The target is a PPOX class probable F420-dependent enzyme from Nocardia.

Target sequence: MFVTRPDPANRNRDAFGGVVQGMTAQTSDHPAAPVVDTGTEFGAKVAERLGRESVIWLTTVGPSGTPQPNPVWFQWRDGEFLLFSQPDKAKLRNIAHNPRVSLNLNSTESGGDVVVLTGTARIVEEWPSDEEIAAYTEKYTQGLVEINMTAAEFYAEYSVPVRITPNRLRGF

Starting minibinder sequence: MDESLKPNRINVAVIFAAVGKEVLKGMSREEIKEVVREYLPKMQPGVTEEMVDNYADLIIEILQ

The two are predicted to dock like this:
């Protein structure tokens, strides 16, 4: 018997003409599932990439409505992104206008290894903890050498912390 | 200076990754400006010639 009706409530296998491989939308009814769920193969791959990769593309939206992607340095820790901006940059004004953001890693040249997150950004006044700073500095030790900055110089110039709480992960 | 005109060194790190620091060291200032004209608009909107000049100067400073 070959007839299976699509279940309109099951979004993981439906109307896109494709399946997000090994990935469940993190908006499920199970309240404990994290957005990046390292209990899954895909979520563990994503967490590993977020720990290792230097750059993620942050897309913000200002009053014009045009999405504006930027490459940023970031720390992924405890289910949240932390990044630092210079003051008075467009991304900060955009976030103040509309806190909804998209984040994506680079795909392969032909469109594999897709990682996209959406979430809510906030510009925070409280400086991150010593543990968070140490982790960010450790991740970017070589990057700081490449741009001829000490960690102290970096935080003096990139003095505006931004936190992003993801609400959805998509990819394969 | 106008903070919107101040180069973002993270964008410079991305340019270094894309082009290579040793390649950029071999370039004249005008050649570095052409690299900046090619890459900076891919990373942000509203790129002006003043921004291009500021990025080229920063790249040269870092590479010295």
């Amino acid at each position: 018997m070959f007839v299976t009706r699509p279940d309109p409530a099951n979004r993981n296998r439906d109307a896109f003409g494709g399946v997000v491989q090994g990935m469940t939308a993190q908006t499920s009814d199970h309240p404990a599932a994290p957005v990046v769920d390292t209990g899954t193969e895909f979520g563990a791959k994503v967490a590993e990439r977020l720990g290792r990769e230097s750059v993620i593309w942050l897309t913000t939206v200002g009053p014009s409505g045009t999405p504006q992607p930027n490459p940023v340095w970031f720390q992924w820790r405890d289910g949240e992104f932390l990044l630092f901006s210079q003051p008075d940059k467009a991304k900060l004004r955009n976030i103040a206008h509309n806190p909804r953001v998209s984040l994506n890693l680079n795909s392969t040249e032909s469109g594999g290894d897709v990682v996209v997150l959406t979430g809510t950004a906030r510009i925070v006044e409280e400086w991150p903890s010593d543990e968070e700073i140490a982790a960010y500095t450790e991740k970017y030790t070589q990057g700081l050498v490449e741009i001829n900055m000490t960690a102290a110089e970096f935080y003096a110039e990139y003095s505006v912390p931004v936190r992003i709480t993801p609400n959805r992960l998509r990819g394969f | 200076m106008d903070e919107s005109l101040k180069p973002n060194r993270i964008n410079v790190a991305v340019i270094f990754a894309a082009v290579g620091k040793e390649v950029l060291k071999g370039m004249s200032r005008e050649e570095i400006k052409e690299v900046v004209r090619e890459y900076l608009p891919k990373m942000q909107p509203g790129v002006t010639e003043e921004m291009v000049d500021n990025y080229a100067d920063l790249i040269i400073e870092i590479l010295q």

Every structure and binding outcome here is a computed prediction, and nothing has been measured.

## Design 1

Lys6→Met/Ile62→Arg: a much worse predicted binder. In the starting sequence, which serves as the working design, Lys6 forms a salt bridge with the target's Glu157 and a backbone hydrogen bond to its Lys89, while Ile62 in helix 4 rests against target Ile147 and Asn148. The variant has no reliable bound pose. Removing the charge pair or putting a charge beside hydrophobic Ile147 could each contribute.

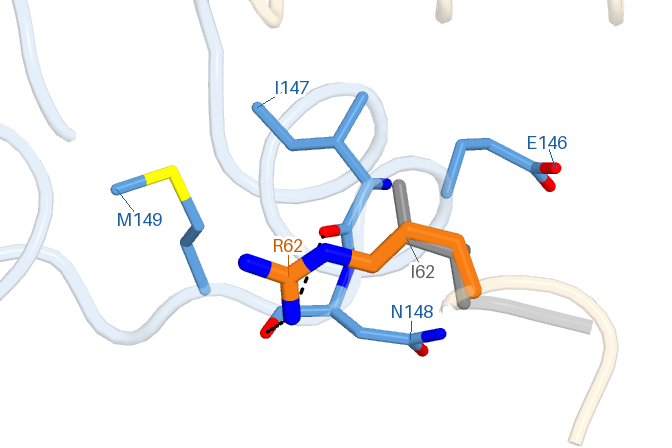
Ile62→Arg beside target Ile147 and Asn148, with the old side chain in gray, the new one in orange and target residues in blue. Here and below, any dashes link polar atoms that lie close in one sampled model; some don't hold up in repeat predictions, and the text doesn't count them.

## Design 2

What Val14→Leu/Phe16→Val/Gln44→Tyr does to predicted binding, relative to the working design, is reduce it sharply. Val14 in helix 1 sits against the target's Pro71, whereas Phe16 and Gln44 only graze target Glu146 and Asn70, respectively. The variant cannot be placed with confidence. Leucine may crowd Pro71, or the smaller residue at 16 may unsettle the binder's own packing.

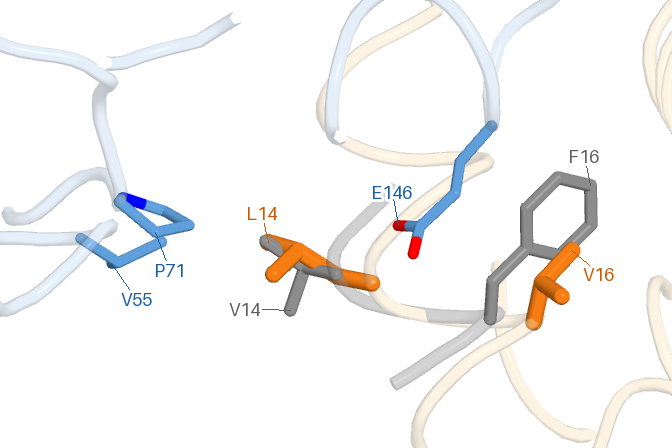
Val14→Leu/Phe16→Val with target Val55, Pro71 and Glu146.

## Design 3

Binding-wise, the Arg9→Met/Ile10→Met/Met43→Glu variant is predicted to be severely impaired. Arg9 hydrogen-bonds to the backbone of target Ile147 and lies along Ile147 and Met149. Ile10 nestles among the target's Val72, Trp73, Phe154 and Tyr158, and Met43 in helix 3 covers its Pro71. No dependable pose remains. Methionine cannot replace arginine's side-chain hydrogen bonding, and glutamate is a poor partner for a proline ring, but the simultaneous changes obscure which matters most.

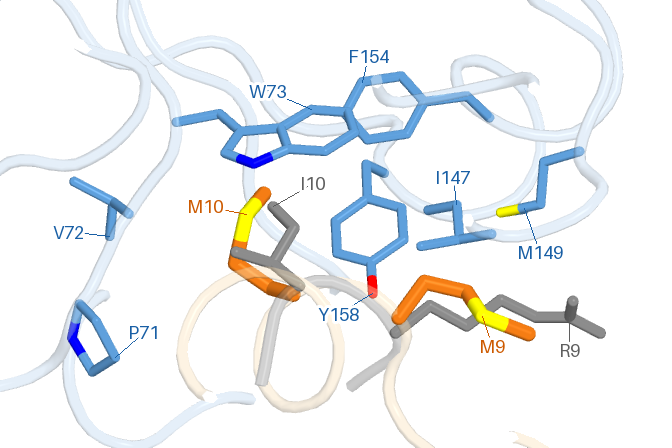
Arg9→Met/Ile10→Met among target Val72, Trp73, Ile147, Met149, Phe154 and Tyr158.

## Design 4

One would expect the Lys6→Asn/Ile62→Gln variant, compared with the working design, to bind the target far more weakly. As in design 1, the model finds no convincing pose. Asparagine cannot form the salt bridge to target Glu157, and glutamine brings a polar amide to target Ile147. Both replacements are neutral, so the added arginine charge in design 1 is unlikely to be the whole story.

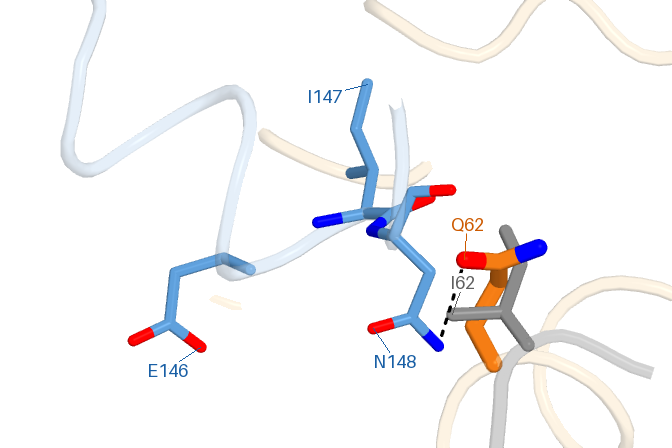
Ile62→Gln near target Glu146, Ile147 and Asn148.

## Design 5

Predicted binding with Asn8→Leu/Phe16→Trp worsens greatly. Asn8, in the loop before helix 1, leans on the target's Gln86 and hydrogen-bonds to its Tyr158. Leucine's side chain cannot make that bond, and tryptophan adds bulk at a position that hardly reaches the target. Either might be responsible, as there is no trustworthy pose to inspect.

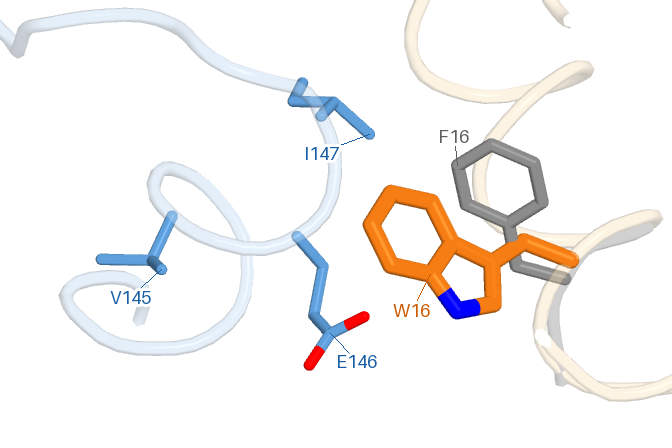
Phe16→Trp, overlaid on the working design's pose, near target Val145, Glu146 and Ile147.

## Design 6

With Asn8→Ser/Phe16→Tyr applied, binding to the target is predicted to be much reduced. These changes are gentler than those of design 5, yet the pose is again uncertain. Serine can still hydrogen-bond but offers less surface to target Gln86, and tyrosine adds only a hydroxyl to the ring. The old contacts do not readily explain so large a loss.

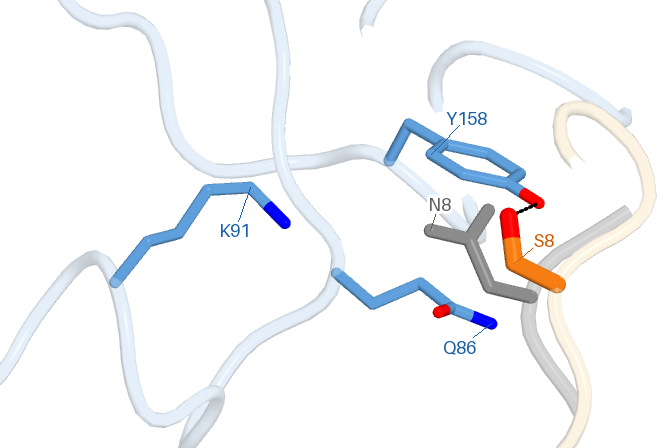
Asn8→Ser with target Gln86, Lys91 and Tyr158.

## Design 7

Val14→Ala/Met43→Trp/Ile62→Asp: a far worse binder in the prediction. Val14 and Met43 both press on the target's Pro71, and this variant shrinks one while making the other large and rigid. It also puts a carboxylate against target Ile147, near the acidic Glu146. No credible complex emerges, plausibly because hydrophobic packing suffers at both sites.

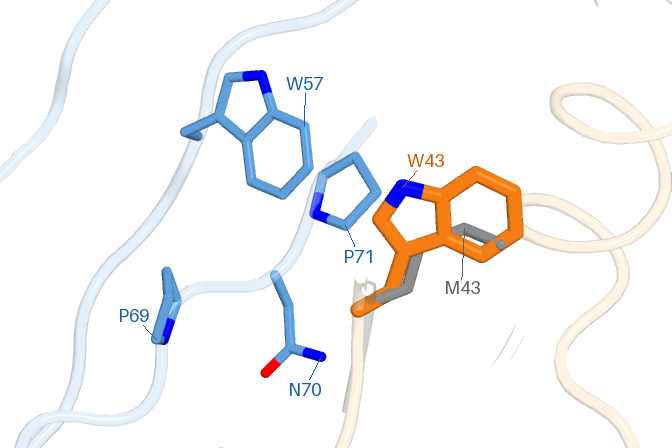
Met43→Trp near target Trp57, Pro69, Asn70 and Pro71.

## Design 8

What Glu3→Asp/Lys21→Gln/Met43→Leu is predicted to do to binding is reduce it. Asp3 gains a backbone hydrogen bond to target Lys89 but holds its negative charge close to target Asp88. In helix 2, Gln21 gives up the salt bridge and hydrogen bond that Lys21 makes with target Glu146. Leu43 keeps methionine's contacts and also reaches target Trp57, so the two electrostatic changes are the likelier cause. The starting sequence remains the working design.

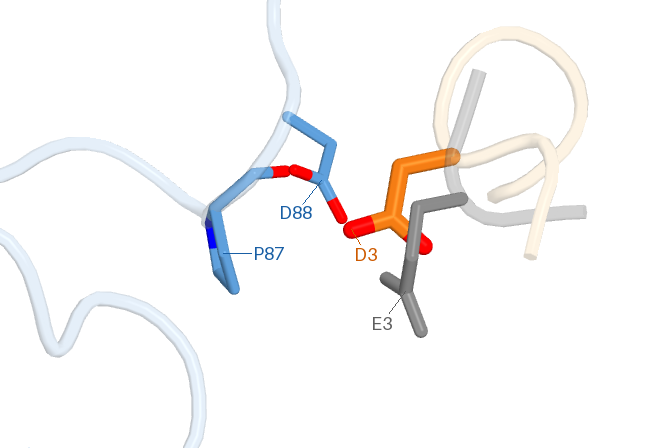
Glu3→Asp beside target Pro87 and Asp88.

## Design 9

Binding-wise, the Asn8→Asp/Gln44→Glu variant is improved in the model. Asp8 keeps the hydrogen bond to the target's Tyr158 and now packs against that residue rather than Gln86. Glu44, in the loop after helix 3, shifts from brushing target Asn70 to brushing target Lys89. Both changes turn an amide into a similarly sized carboxylate, which may accept a stronger hydrogen bond from tyrosine or attract the lysine. Their shares cannot be separated, and both carry forward in the new working design.

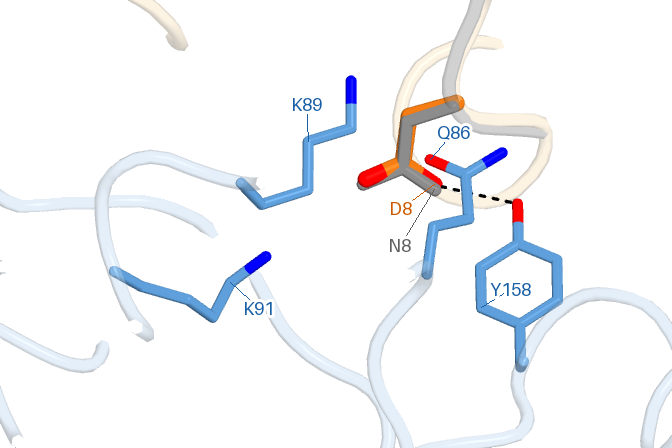
Asn8→Asp with target Gln86, Lys89, Lys91 and Tyr158.

## Design 10

One would expect Lys6→Met/Arg9→Lys/Phe16→Tyr, compared with the working design, to weaken binding. Lys9 still lies along the target's Ile147 and Met149 and gains a salt bridge to its Glu157, but loses arginine's hydrogen bonds to the backbone of Ile147 and Asn148. Met6 moves from target Glu157 to Gln86, and Tyr16 settles against target Glu146. The new contacts evidently do not compensate, perhaps because arginine's guanidinium can bridge neighboring backbone carbonyls more readily than lysine's amine.

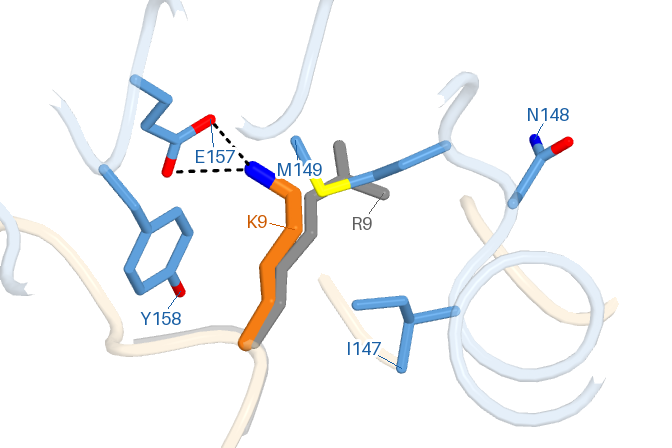
Arg9→Lys with target Ile147, Asn148, Met149, Glu157 and Tyr158.

## Design 11

Modelled binding with Asp8→Ser/Phe16→Tyr/Pro45→Ala worsens markedly. Ser8 preserves the hydrogen bond to target Tyr158 but not the packing against it, Tyr16 only skims target Glu146, and Ala45 loses proline's light touch on target Gln68. Elsewhere, Ile10 comes away from the target's Val72 and Ile62 from its Asn148, suggesting a wider loosening. Ser8 and Tyr16 also occur together in design 6, so that pairing looks unfavorable despite the surviving hydrogen bond.

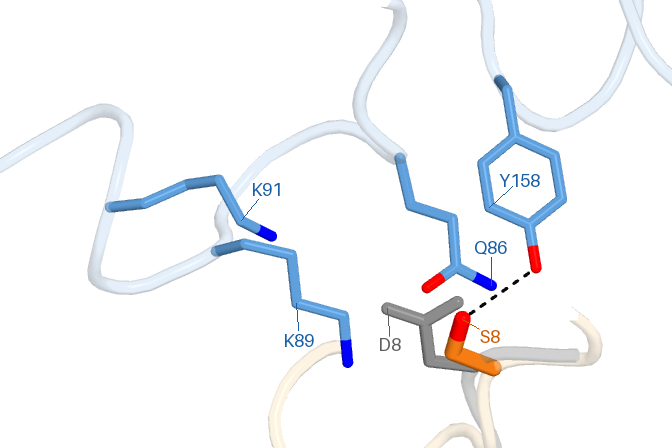
Asp8→Ser near target Gln86, Lys89, Lys91 and Tyr158.

## Design 12

With Glu3→Asn/Lys6→Arg applied, binding to the target is presumably maintained, as the prediction is about the same. Asn3, like Glu3 in the working design, only grazes target Asp88. Arg6 trades lysine's backbone hydrogen bond to target Lys89 and packing on Glu157 for glancing contacts. Those Lys6 interactions therefore seem dispensable, which shifts suspicion in designs 1 and 4 toward position 62. Neither change is kept.

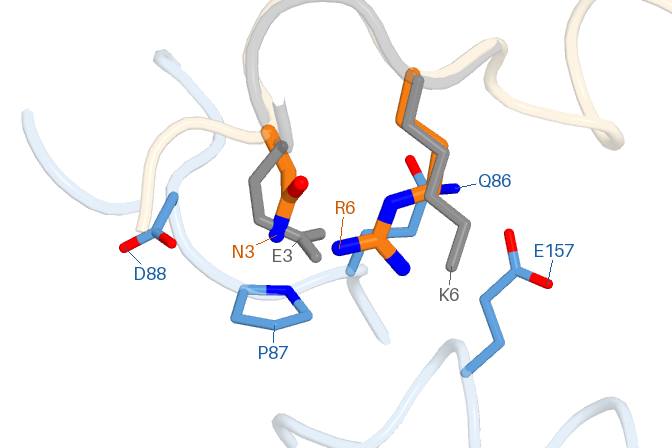
Glu3→Asn/Lys6→Arg with target Gln86, Pro87, Asp88 and Glu157.

## Design 13

Phe16→Val/Ile62→Met: a worse predicted binder. Val16 makes no lasting contact with the target, and Met62 stays on target Ile147 but leaves Asn148. Unchanged residues suffer too: Arg9 and Lys21 lose their hydrogen bonds to the backbone of target Asn148 and Glu146, respectively, and Ile10 slips off target Val72. Phe16 or the branched Ile62 may help hold these neighbors in place. A pose survives here, unlike in the variants with polar residues at 62, though the backgrounds differ.

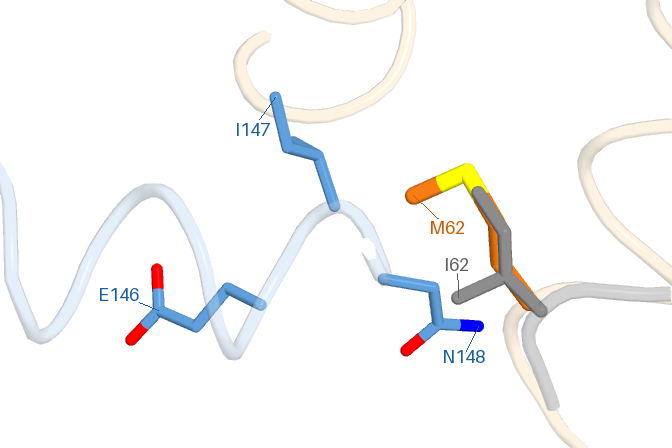
Ile62→Met against target Ile147, with Glu146 and Asn148 nearby.

## Design 14

What Glu3→Leu/Ala13→Phe/Lys42→Leu does to computed binding, relative to the working design, is improve it. Ala13 in helix 1 scarcely reaches the target's Trp73 and Ile147, whereas Phe13 packs against both and against Ser54, Val55, Gly143 and Glu146. The ring appears to fill a largely hydrophobic gap between the target's strand and helix.

Leu3 lies on target Pro87 and Asp88 with no charge to repel the aspartate. Leu42 lightly touches target Trp57 and Pro69, and the adjacent Met43 now packs on Trp57. Phe13 gains the most contact, although the benefit belongs to the changes as a set. This variant becomes the working design.

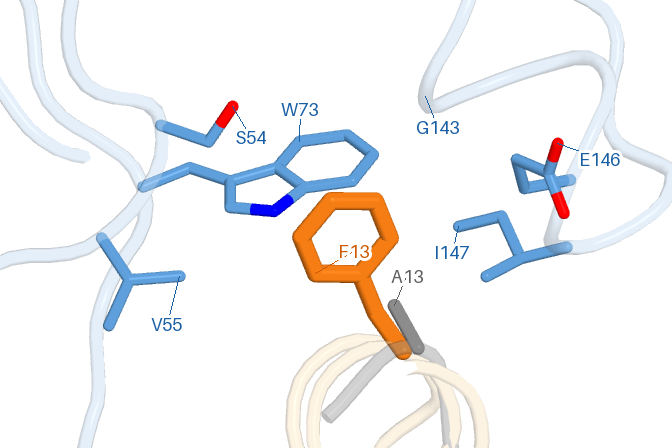
Ala13→Phe among target Ser54, Val55, Trp73, Gly143, Glu146 and Ile147.

## Design 15

Binding-wise, the Asp8→Phe/Arg9→Asn/Glu44→Leu variant is expected to be heavily impaired. In the working design, Asp8 hydrogen-bonds to target Tyr158, Arg9 grips the target backbone at Ile147 and Asn148, and Glu44 now forms a salt bridge with target Lys89. Phenylalanine and leucine lack the necessary polar groups, and asparagine is probably too short to stand in for arginine. The model settles on no clear pose even with Phe13 present.

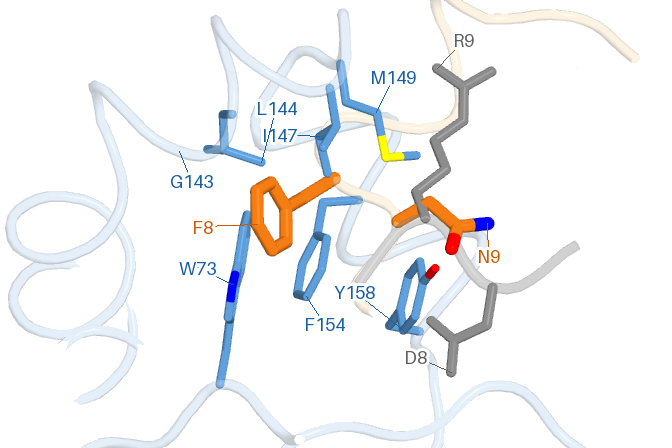
Asp8→Phe/Arg9→Asn, overlaid on the working design's pose, near target Trp73, Ile147, Met149 and Tyr158.

## Design 16

One would expect the Leu3→Glu/Phe13→Ala/Pro45→Glu variant to bind the target more weakly than the working design does. Glu3 drifts off target Pro87 and Asp88, and Ala13 retains only faint contact with target Trp73 and Ile147. Glu45 keeps proline's packing on target Gln68 but not on Ala90. Lys6 regains a backbone hydrogen bond to target Lys89, while Arg9 loses its bond to target Asn148. Undoing two changes from design 14 supports their value, but Glu45 clouds the comparison.

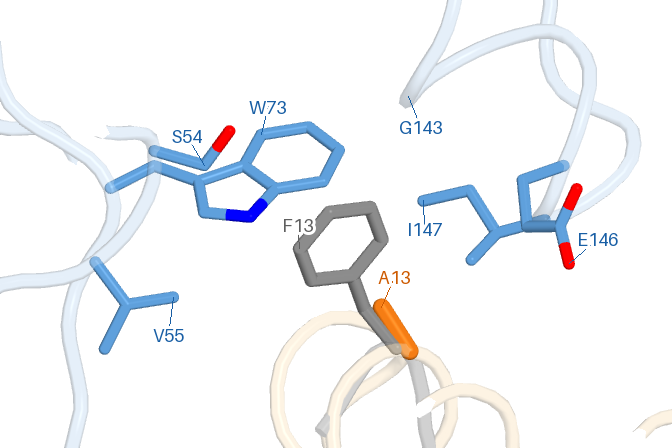
Phe13→Ala with target Ser54, Val55, Trp73 and Ile147.

## Design 17

Predicted binding with Ile10→Val/Phe13→Val worsens. Val10 stays on the target's Val72 and Trp73 and picks up Pro71, but no longer reaches Phe154 or Tyr158. Val13 only brushes target Trp73, Glu146 and Ile147. Lys6 recovers its backbone hydrogen bond to target Lys89, but Arg9 lets go of target Asn148 and Lys21 loses its salt bridge to target Glu146. Both replacements are hydrophobic, so insufficient size is the probable problem, and neither is adopted.

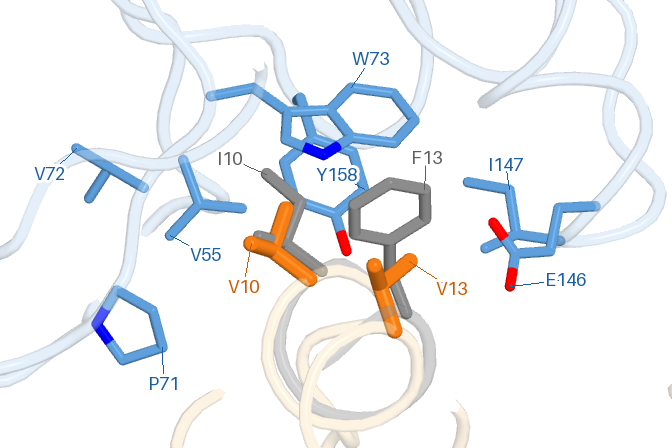
Ile10→Val/Phe13→Val with target Pro71, Val72, Trp73, Ile147 and Tyr158.

## What the predictions favor

The best overall is design 14, which carries Glu3→Leu/Asn8→Asp/Ala13→Phe/Lys42→Leu/Gln44→Glu. It has a confidently modelled interface and is predicted to bind far better than the starting sequence.

Final sequence: MDLSLKPDRINVFVIFAAVGKEVLKGMSREEIKEVVREYLPLMEPGVTEEMVDNYADLIIEILQ

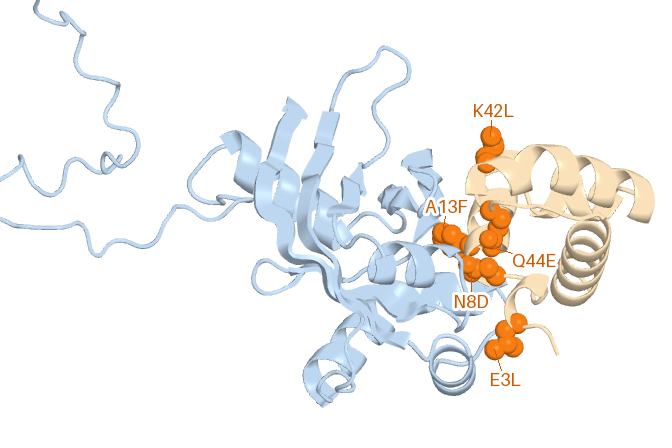
The final complex, with the target in pale blue, the binder in pale orange and side chains that differ from the start as orange spheres.

Since every design combines changes, preferences at single positions are inferences. The predictions favor a hydrophobic center on the binder's helix 1: isoleucine at 10, long enough to reach target Phe154 and Tyr158, and a large residue such as phenylalanine at 13, between target Trp73 and Ile147. Nonpolar side chains extend this surface, with Val14 and Met43 on target Pro71, Ile62 on target Ile147 and Leu3 on target Pro87.

Around that center, the favored polar residues each have a specific partner on the target: Arg9 the backbone of Ile147 and Asn148, Asp8 the hydroxyl of Tyr158, Lys21 the carboxylate of Glu146, and Glu44 the amine of Lys89. Position 6 appears to accept lysine or arginine.

The predictions argue against shrinking the binder's residues 10 and 13, placing polar groups at 62, using serine or a hydrophobic residue at 8, and bringing an acid close to target Asp88. They also favor leaving Phe16 and Pro45 alone, since every variant that replaces either fares worse, even though Phe16 hardly meets the target.